The target is a DUF6362 domain-containing protein from Gammaproteobacteria.

Target sequence: MAKWTAEQVAQRFEECVTTLRKLPGERSLGYASYWPEIRYEPRELARQEPGPLRLKATPEQVTRMEETLSWISWVNRGERRLIWLRAYRTPWRAISRETGFPKTSAQRYWEGALLKIARRLAEEQVSA

Starting binder: SNAQMFNDLNGKVTPASRRRMRRIGRILKVLMRLLHEAPRTGKMSRRKTLAVIAGIKSGIHYDMTELPQ

Predicted complex (target, then binder):
């Protein structure tokens, strides 16, 4: 596809969530106060469990997830919320209840956010 | 609430928010690259890799649920 559509962008966010579910990790979400800080300390690494970490997701799926995650910085907070809620397949009724917006308004804002990303991707394709 | 969601949807991406999102984006890009390579190279511990994955999931959850009141 030479041009991104809102539908294709939405599908990539759904794919992103699917890939995340294939990755190992805690399911508790009570720790979401900030994004992680990473330190590179080789001596600490030497004490870790031996052997490679087995992932159900393919390297290609992880790479596509990285790309998709980079797009979220292009939209504002409300837009990010709508995008993620839909990527997790939250019903529009539940989104309307949580946000207080009528379904049609929430859908319109969600589509607008996806189009913002699609336009940005089209711009980057031209300059590449 | 409705009023807060309205403000969030009509708000501009502030300079501070842009800096934070760019920093988060850079961290995510580095972390995901390490996750892609670490199982093959052994350069990143299993514990650190799992913490990174948990952090990504937590960050997404934060976007979905925590709005200023």
């Amino acid at each position: 596809m030479a041009k991104w559509t809102a539908e294709q962008v939405a599908q990539r966010f759904e794919e992103c969530v699917t890939t995340l579910r294939k990755l190992p990790g805690e399911r508790s979400l009570g720790y979401a106060s900030y994004w992680p800080e990473i330190r590179y300390e080789p001596r600490e690494l030497a004490r870790q469990e031996p052997g490679p970490l087995r992932l159900k997701a393919t390297p290609e799926q992880v790479t596509r997830m990285e790309e998709t995650l980079s797009w979220i910085s292009w939209v504002n907070r409300g837009e990010r919320r709508l995008i993620w809620l839909r990527a997790y397949r939250t019903p529009w009724r539940a989104i309307s209840r949580e946000t207080g917006f009528p379904k049609t308004s929430a859908q319109r804002y969600w589509e607008g956010a996806l189009l913002k990303i699609a336009r940005r991707l089209a711009e980057e394709q031209v300059s590449a | 609430s409705n009023a807060q969601m309205f403000n969030d949807l009509n708000g501009k991406v502030t300079p501070a928010s842009r800096r934070r999102m760019r920093r988060i984006g850079r961290i995510l890009k580095v972390l995901m690259r390490l996750l892609h390579e670490a199982p093959r190279t052994g350069k990143m511990s299993r514990r650190k890799t799992l913490a990174v994955i948990a952090g990504i999931k937590s960050g997404i959850h934060y976007d979905m649920t925590e709005l200023p009141q």

All structures and binding effects here are computed predictions, not measurements.

## Round 1: K48L

In binder helix 3, K48 rests against target I38 and R39 and hydrogen-bonds to the R39 backbone. What does K48L do?

Result: Predicted binding is weaker, and the binder cannot be placed reliably. One possible reason is that leucine's side chain cannot donate that hydrogen bond. The starting design remains the reference, the best design so far.

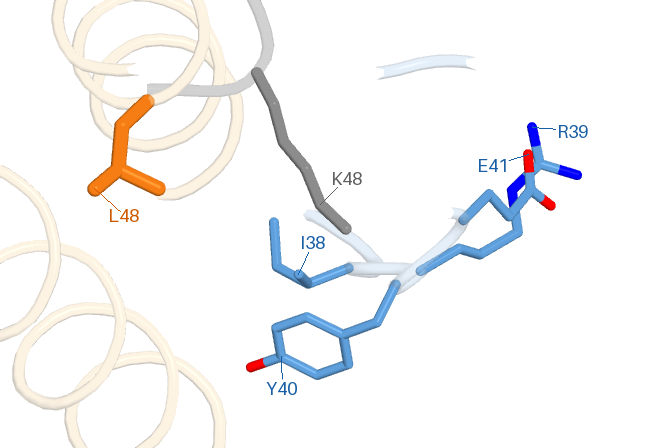
K48L overlaid on the earlier pose near target I38 and R39, with the old side chain gray, the new orange and target residues blue. Each close-up shows one of several predicted models, with close polar atoms joined by dashes; only those that persist from model to model count as bonds in the text.

## Round 2: R40G+L50Q

Binder R40 has no steady contact, while L50 lies against target P24. How does R40G+L50Q fare?

Result: It scores below the reference, with no dependable pose. Glycine may loosen helix 2, or glutamine may suit a nonpolar contact poorly; the two effects cannot be separated.

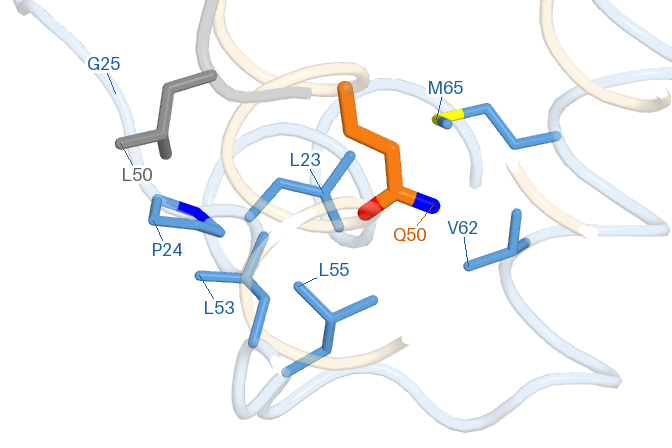
L50Q overlaid on the earlier pose near target P24 and L53.

## Round 3: H36R+P39I

In binder helix 2, H36 contacts target V62, and P39 grazes target L55. What follows from H36R+P39I?

Result: Predicted binding is much stronger, and this becomes the reference. R36 keeps target V62, adds P59 and forms a salt bridge with E66, while I39 covers target L55, A57, T58 and P59. The pose shifts, bringing binder L35 onto target L23. Charge pairing, added nonpolar contact and removal of a helix-straining proline could all contribute.

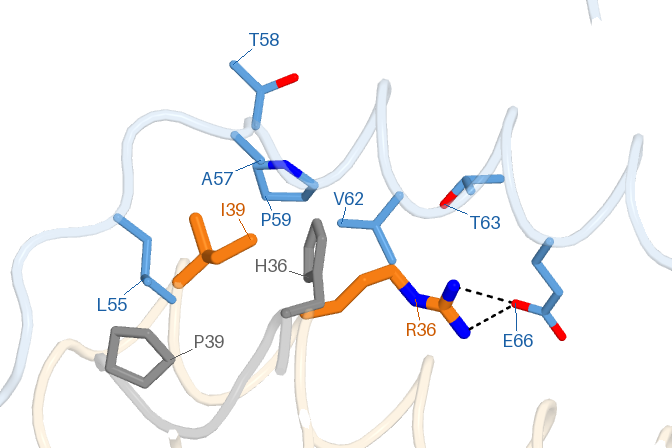
H36R+P39I with target L55, P59, V62 and E66.

## Round 4: L35V

Binder L35, in helix 2, touches target L23 and V62. How does L35V compare?

Result: It scores far below the reference. V35 retains only target V62, and the binder shifts. Valine is probably too short to span both partners, and it favors helices less than leucine does.

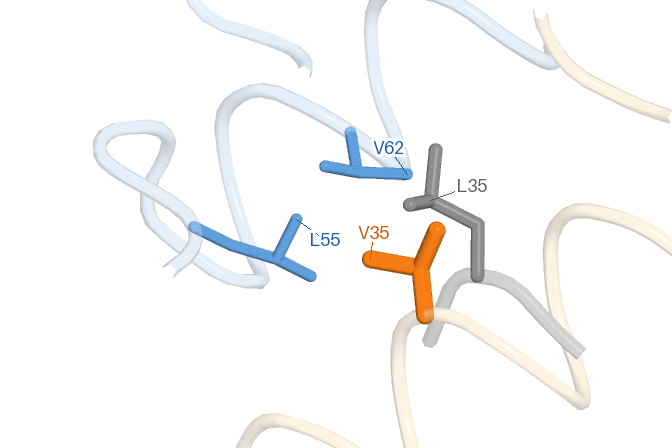
L35V near target L55 and V62, with the old binder overlaid on the new pose.

## Round 5: M5F+M32R

Binder M5, in helix 1, contacts target G78, R81, L82, T99 and F101. Binder M32, in helix 2, meets target V62, M65 and E66. What does M5F+M32R do?

Result: The pair is expected to hurt greatly. The pose moves, F5 loses target R81 and L82, and R32 trades its packing for a salt bridge with target E66. Flexible, nonpolar methionine may fit these surfaces better, though either edit could be responsible.

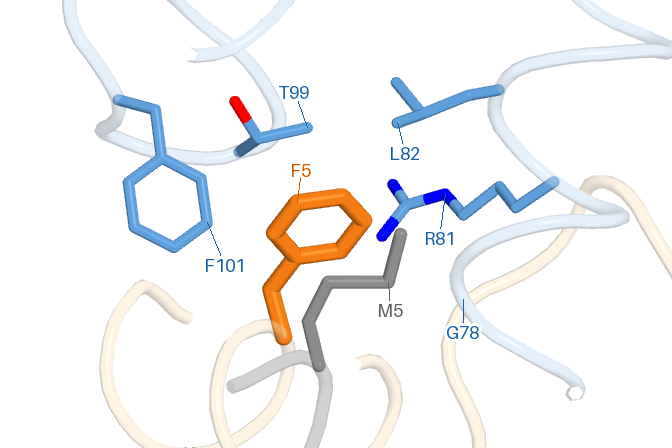
M5F with target G78, L82, T99 and F101.

## Round 6: K29L+R46S

Binder K29 brushes target E66. Binder R46, in helix 3, contacts target A46, E49 and L53 and hydrogen-bonds to the E49 and G51 backbones. Where does K29L+R46S rank?

Result: Far below the reference, and without a reliable pose. Serine lacks arginine's reach and both edits remove positive charge, but the cause remains unresolved.

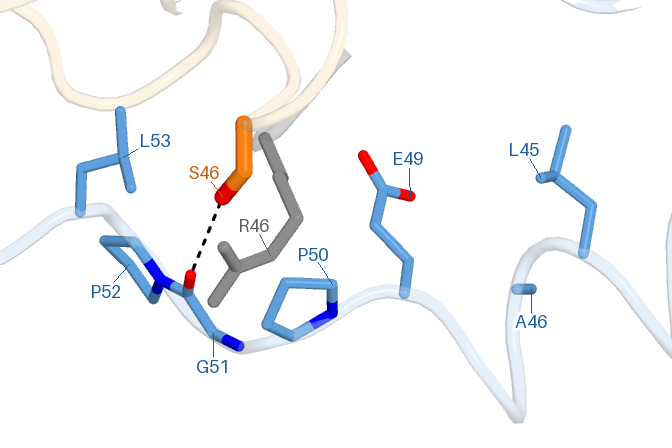
R46S with target A46, E49, G51 and L53.

## Round 7: N2Y

Early in helix 1, binder N2 lightly touches target T99 and G100. What does N2Y change?

Result: Predicted binding is about the same, so the reference stays. Y2 lies against target G100 and F101 and forms a backbone-to-backbone hydrogen bond with T99. Binder D8 loses its bond to target N76, perhaps offsetting the gain.

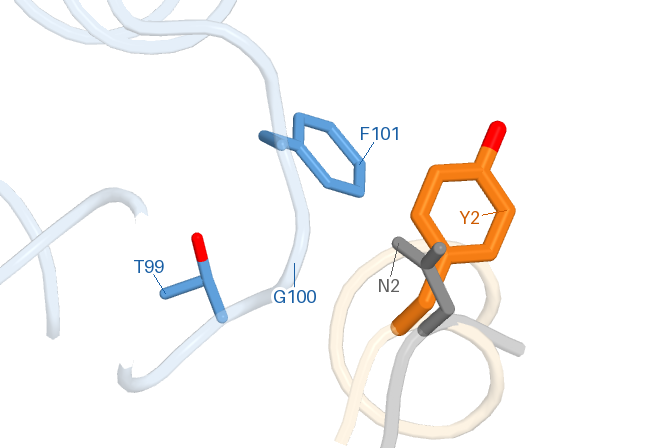
N2Y with target T99, G100 and F101.

## Round 8: Q69N

The binder's last residue, Q69, has no steady partner. What happens with the shorter side chain of Q69N?

Result: It scores about level with the reference and is not kept. N69 also lacks a lasting contact, which probably explains the indifference.

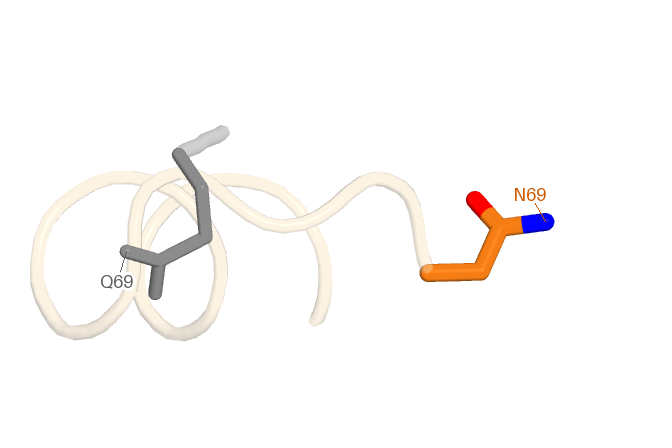
Q69N with the old binder overlaid on the new pose and no target residue close enough to draw.

## Round 9: N2S+L35M

Binder N2 skims target T99 and G100, while binder L35 contacts target L23 and V62. How does N2S+L35M fare?

Result: Predicted binding is much weaker. S2 remains peripheral, M35 loses target L23, and in the shifted pose binder R36 leaves target P59 and V62. The parallel with L35V suggests that leucine's shape matters, although L35M is not tested alone.

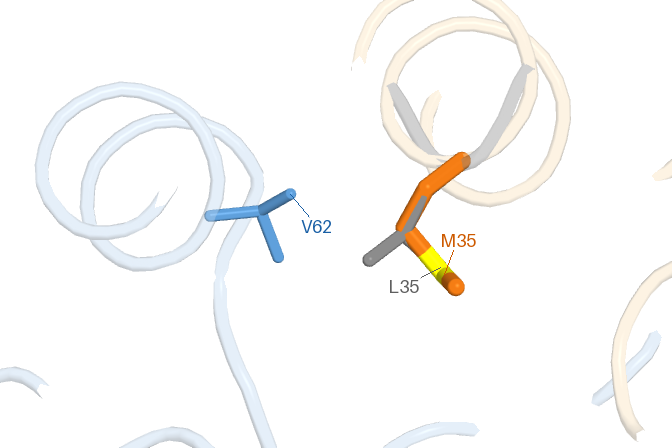
L35M near target V62, with the old binder overlaid on the new pose.

## Round 10: H61W

Binder H61, in helix 3, makes no consistent target contact. What does the larger ring of H61W do?

Result: Predicted binding hardly changes, and the reference stands. W61 reaches target W35, but this aromatic contact apparently adds little.

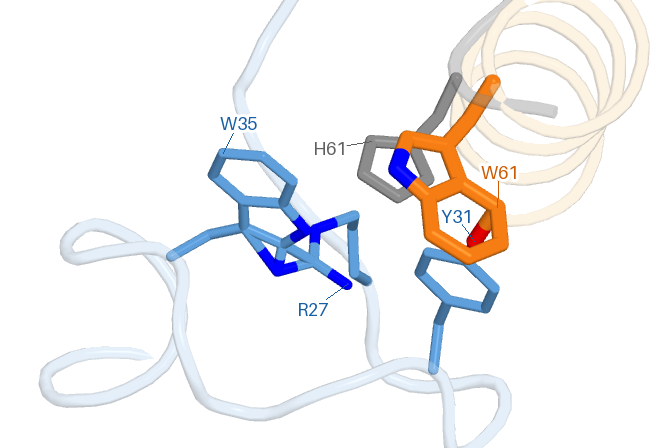
H61W with target R27, Y31 and W35.

## Round 11: D63V

Binder D63, also in helix 3, sits against target I72. How does D63V compare?

Result: The edit is expected to help and joins the reference. V63 keeps target I72, and its backbone hydrogen-bonds to target R80. Binder M21 and M64 also settle against I72. Removing a negative charge beside this nonpolar residue plausibly allows closer packing.

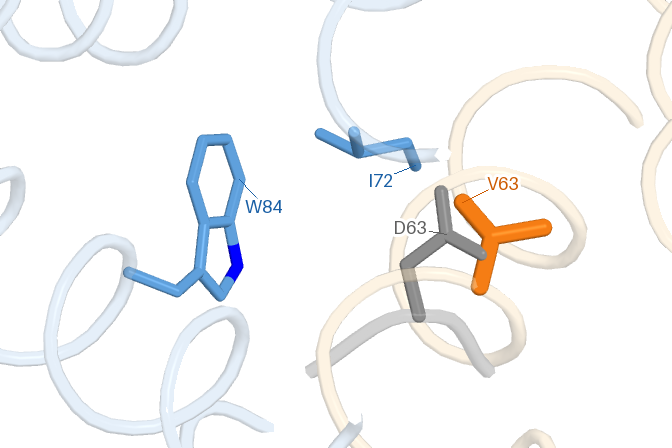
D63V with target I72 and W84.

## Round 12: Q4M+L9V

In helix 1, binder Q4 grazes target R77 and R81. Binder L9 contacts target G78, E79, L82, F101 and Y109, and its backbone hydrogen-bonds to N76. What follows from Q4M+L9V?

Result: The pair scores about even and is set aside. M4 has no steady partner, and V9 loses target E79 and L82. Its remaining contacts and backbone bond may suffice.

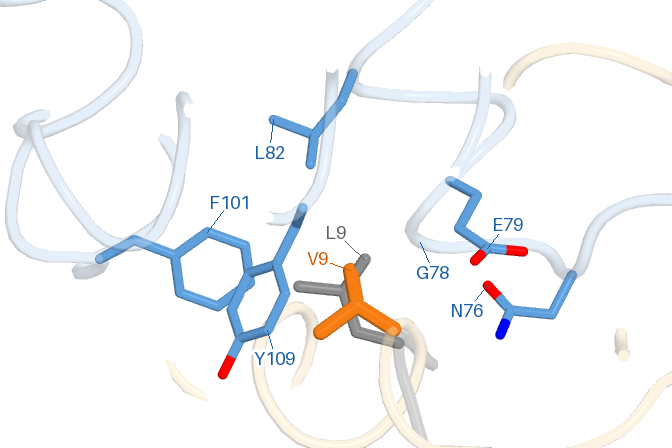
L9V with target N76, L82, F101 and Y109.

## Round 13: D8Q

Binder D8, in helix 1, forms salt bridges with target R77 and R81, and its backbone bonds to N76. What does D8Q do?

Result: Predicted binding is similar, so D8 stays. Q8 preserves the bond to target N76, rests against R77 and hydrogen-bonds to R81. Neutral polar contacts seem able to replace the salt bridges.

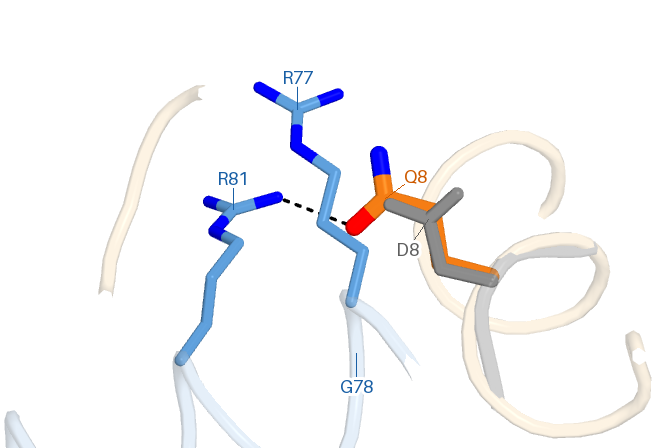
D8Q with target R77, G78 and R81.

## Round 14: V63R

Binder V63 touches target I72 and bonds through its backbone to target R80. Where does V63R rank?

Result: Roughly level with the reference, which keeps valine. R63 retains both interactions. The earlier gain therefore probably reflects losing aspartate more than any special fit of valine.

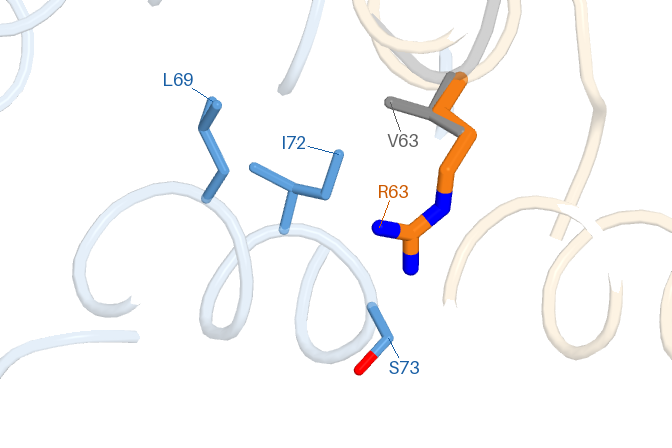
V63R with target L69, I72 and S73.

## Round 15: A54V+K57T

In helix 3, binder A54 has no regular partner, while K57 hydrogen-bonds to the backbones of target L23 and P24. How does A54V+K57T fare?

Result: The pair is expected to make little difference and is not adopted. V54 finds no steady contact, and T57 only brushes target L20. The lysine's bonds appear dispensable here.

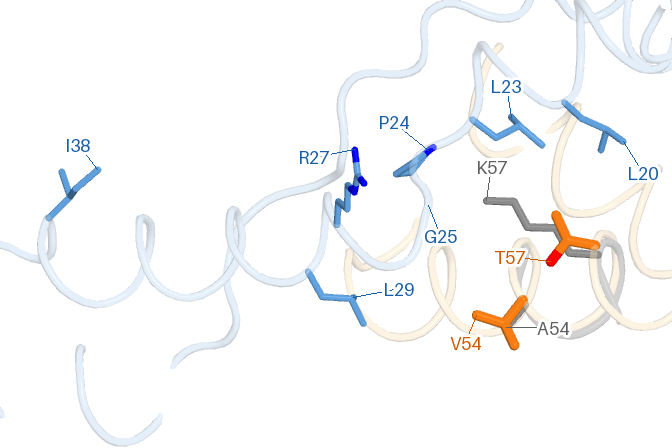
A54V+K57T with target L20, L23 and P24.

## Round 16: R46D

Binder R46 contacts target E49, P50 and L53, with a salt bridge to E49 and a hydrogen bond to the G51 backbone. What does the charge reversal R46D do?

Result: Predicted binding barely moves, and the reference is unchanged. D46 retains only target L53. Arginine thus seems unnecessary, so losing its contacts is unlikely to explain round 6 alone.

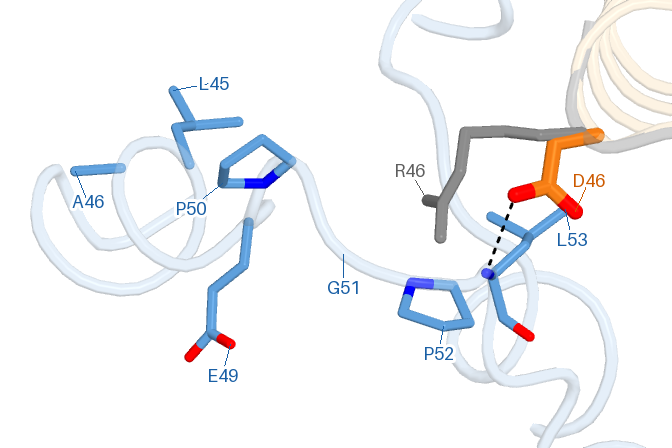
R46D with target E49, P50, G51 and L53.

## Round 17: L50I+L67I

Binder L50 meets target P24 and L53. In the binder's tail, L67 leans on target R80 and bonds to it through its own backbone. What does L50I+L67I change?

Result: It scores close to the reference and is not carried forward. I50 switches to target L29, while I67 keeps just the backbone bond. Similar nonpolar side chains appear tolerated.

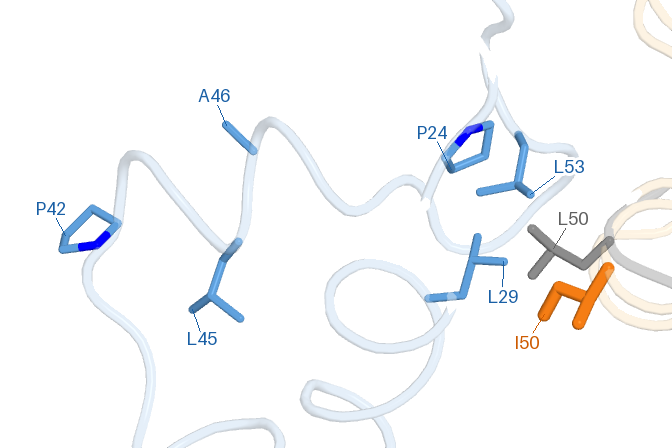
L50I with target P24, L29 and L53.

## Round 18: Q69N

In the current reference, binder Q69 rests against target R77. What does Q69N do here?

Result: Predicted binding is stronger, and the edit is kept. N69 contacts target N76 and hydrogen-bonds to the R77 backbone, while binder R18 gains a bond to the target S73 backbone. This edit is neutral in round 8, so D63V may position the tail where the shorter amide can find a partner.

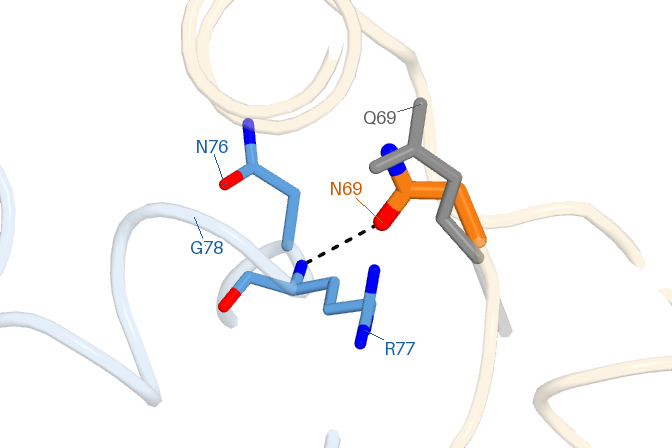
Q69N with target N76, R77 and G78.

## What the predictions favor

The best design carries H36R+P39I+D63V+Q69N. It scores far above the start, with a confidently predicted interface.

Final binder: SNAQMFNDLNGKVTPASRRRMRRIGRILKVLMRLLREAIRTGKMSRRKTLAVIAGIKSGIHYVMTELPN

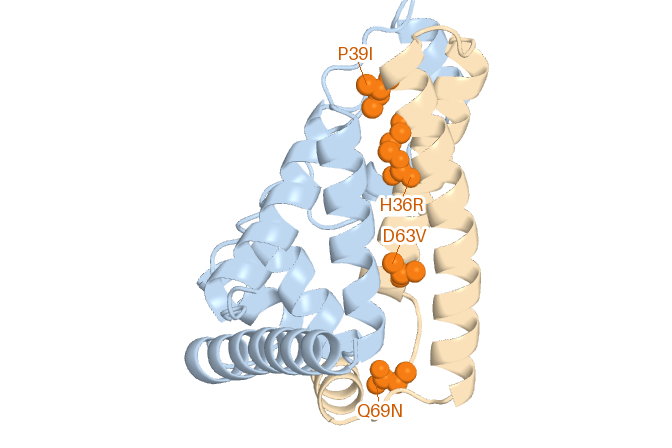
The final complex, with the target pale blue, the binder pale orange and side chains that differ from the start as orange spheres.

In binder helix 2, the predictions favor leucine at 35, spanning target L23 and V62. They also favor arginine at 36 together with isoleucine at 39, pairing with target E66 and covering its L55 to P59 stretch. Methionines at binder 5 and 32 are worth retaining, though they are only tested together.

Binder positions 8 and 9 hold target N76 through their backbones and suit a polar and a nonpolar side chain, respectively. Beside target I72, binder 63 takes valine or arginine in preference to aspartate. With V63 present, asparagine at 69 is favored for reaching the target R77 backbone.

The predictions argue against valine at binder 35, leucine in place of K48, and the pairs R40G+L50Q, M5F+M32R, K29L+R46S and N2S+L35M. Extra aromatic contacts from binder 2 or 61 bring no clear predicted gain.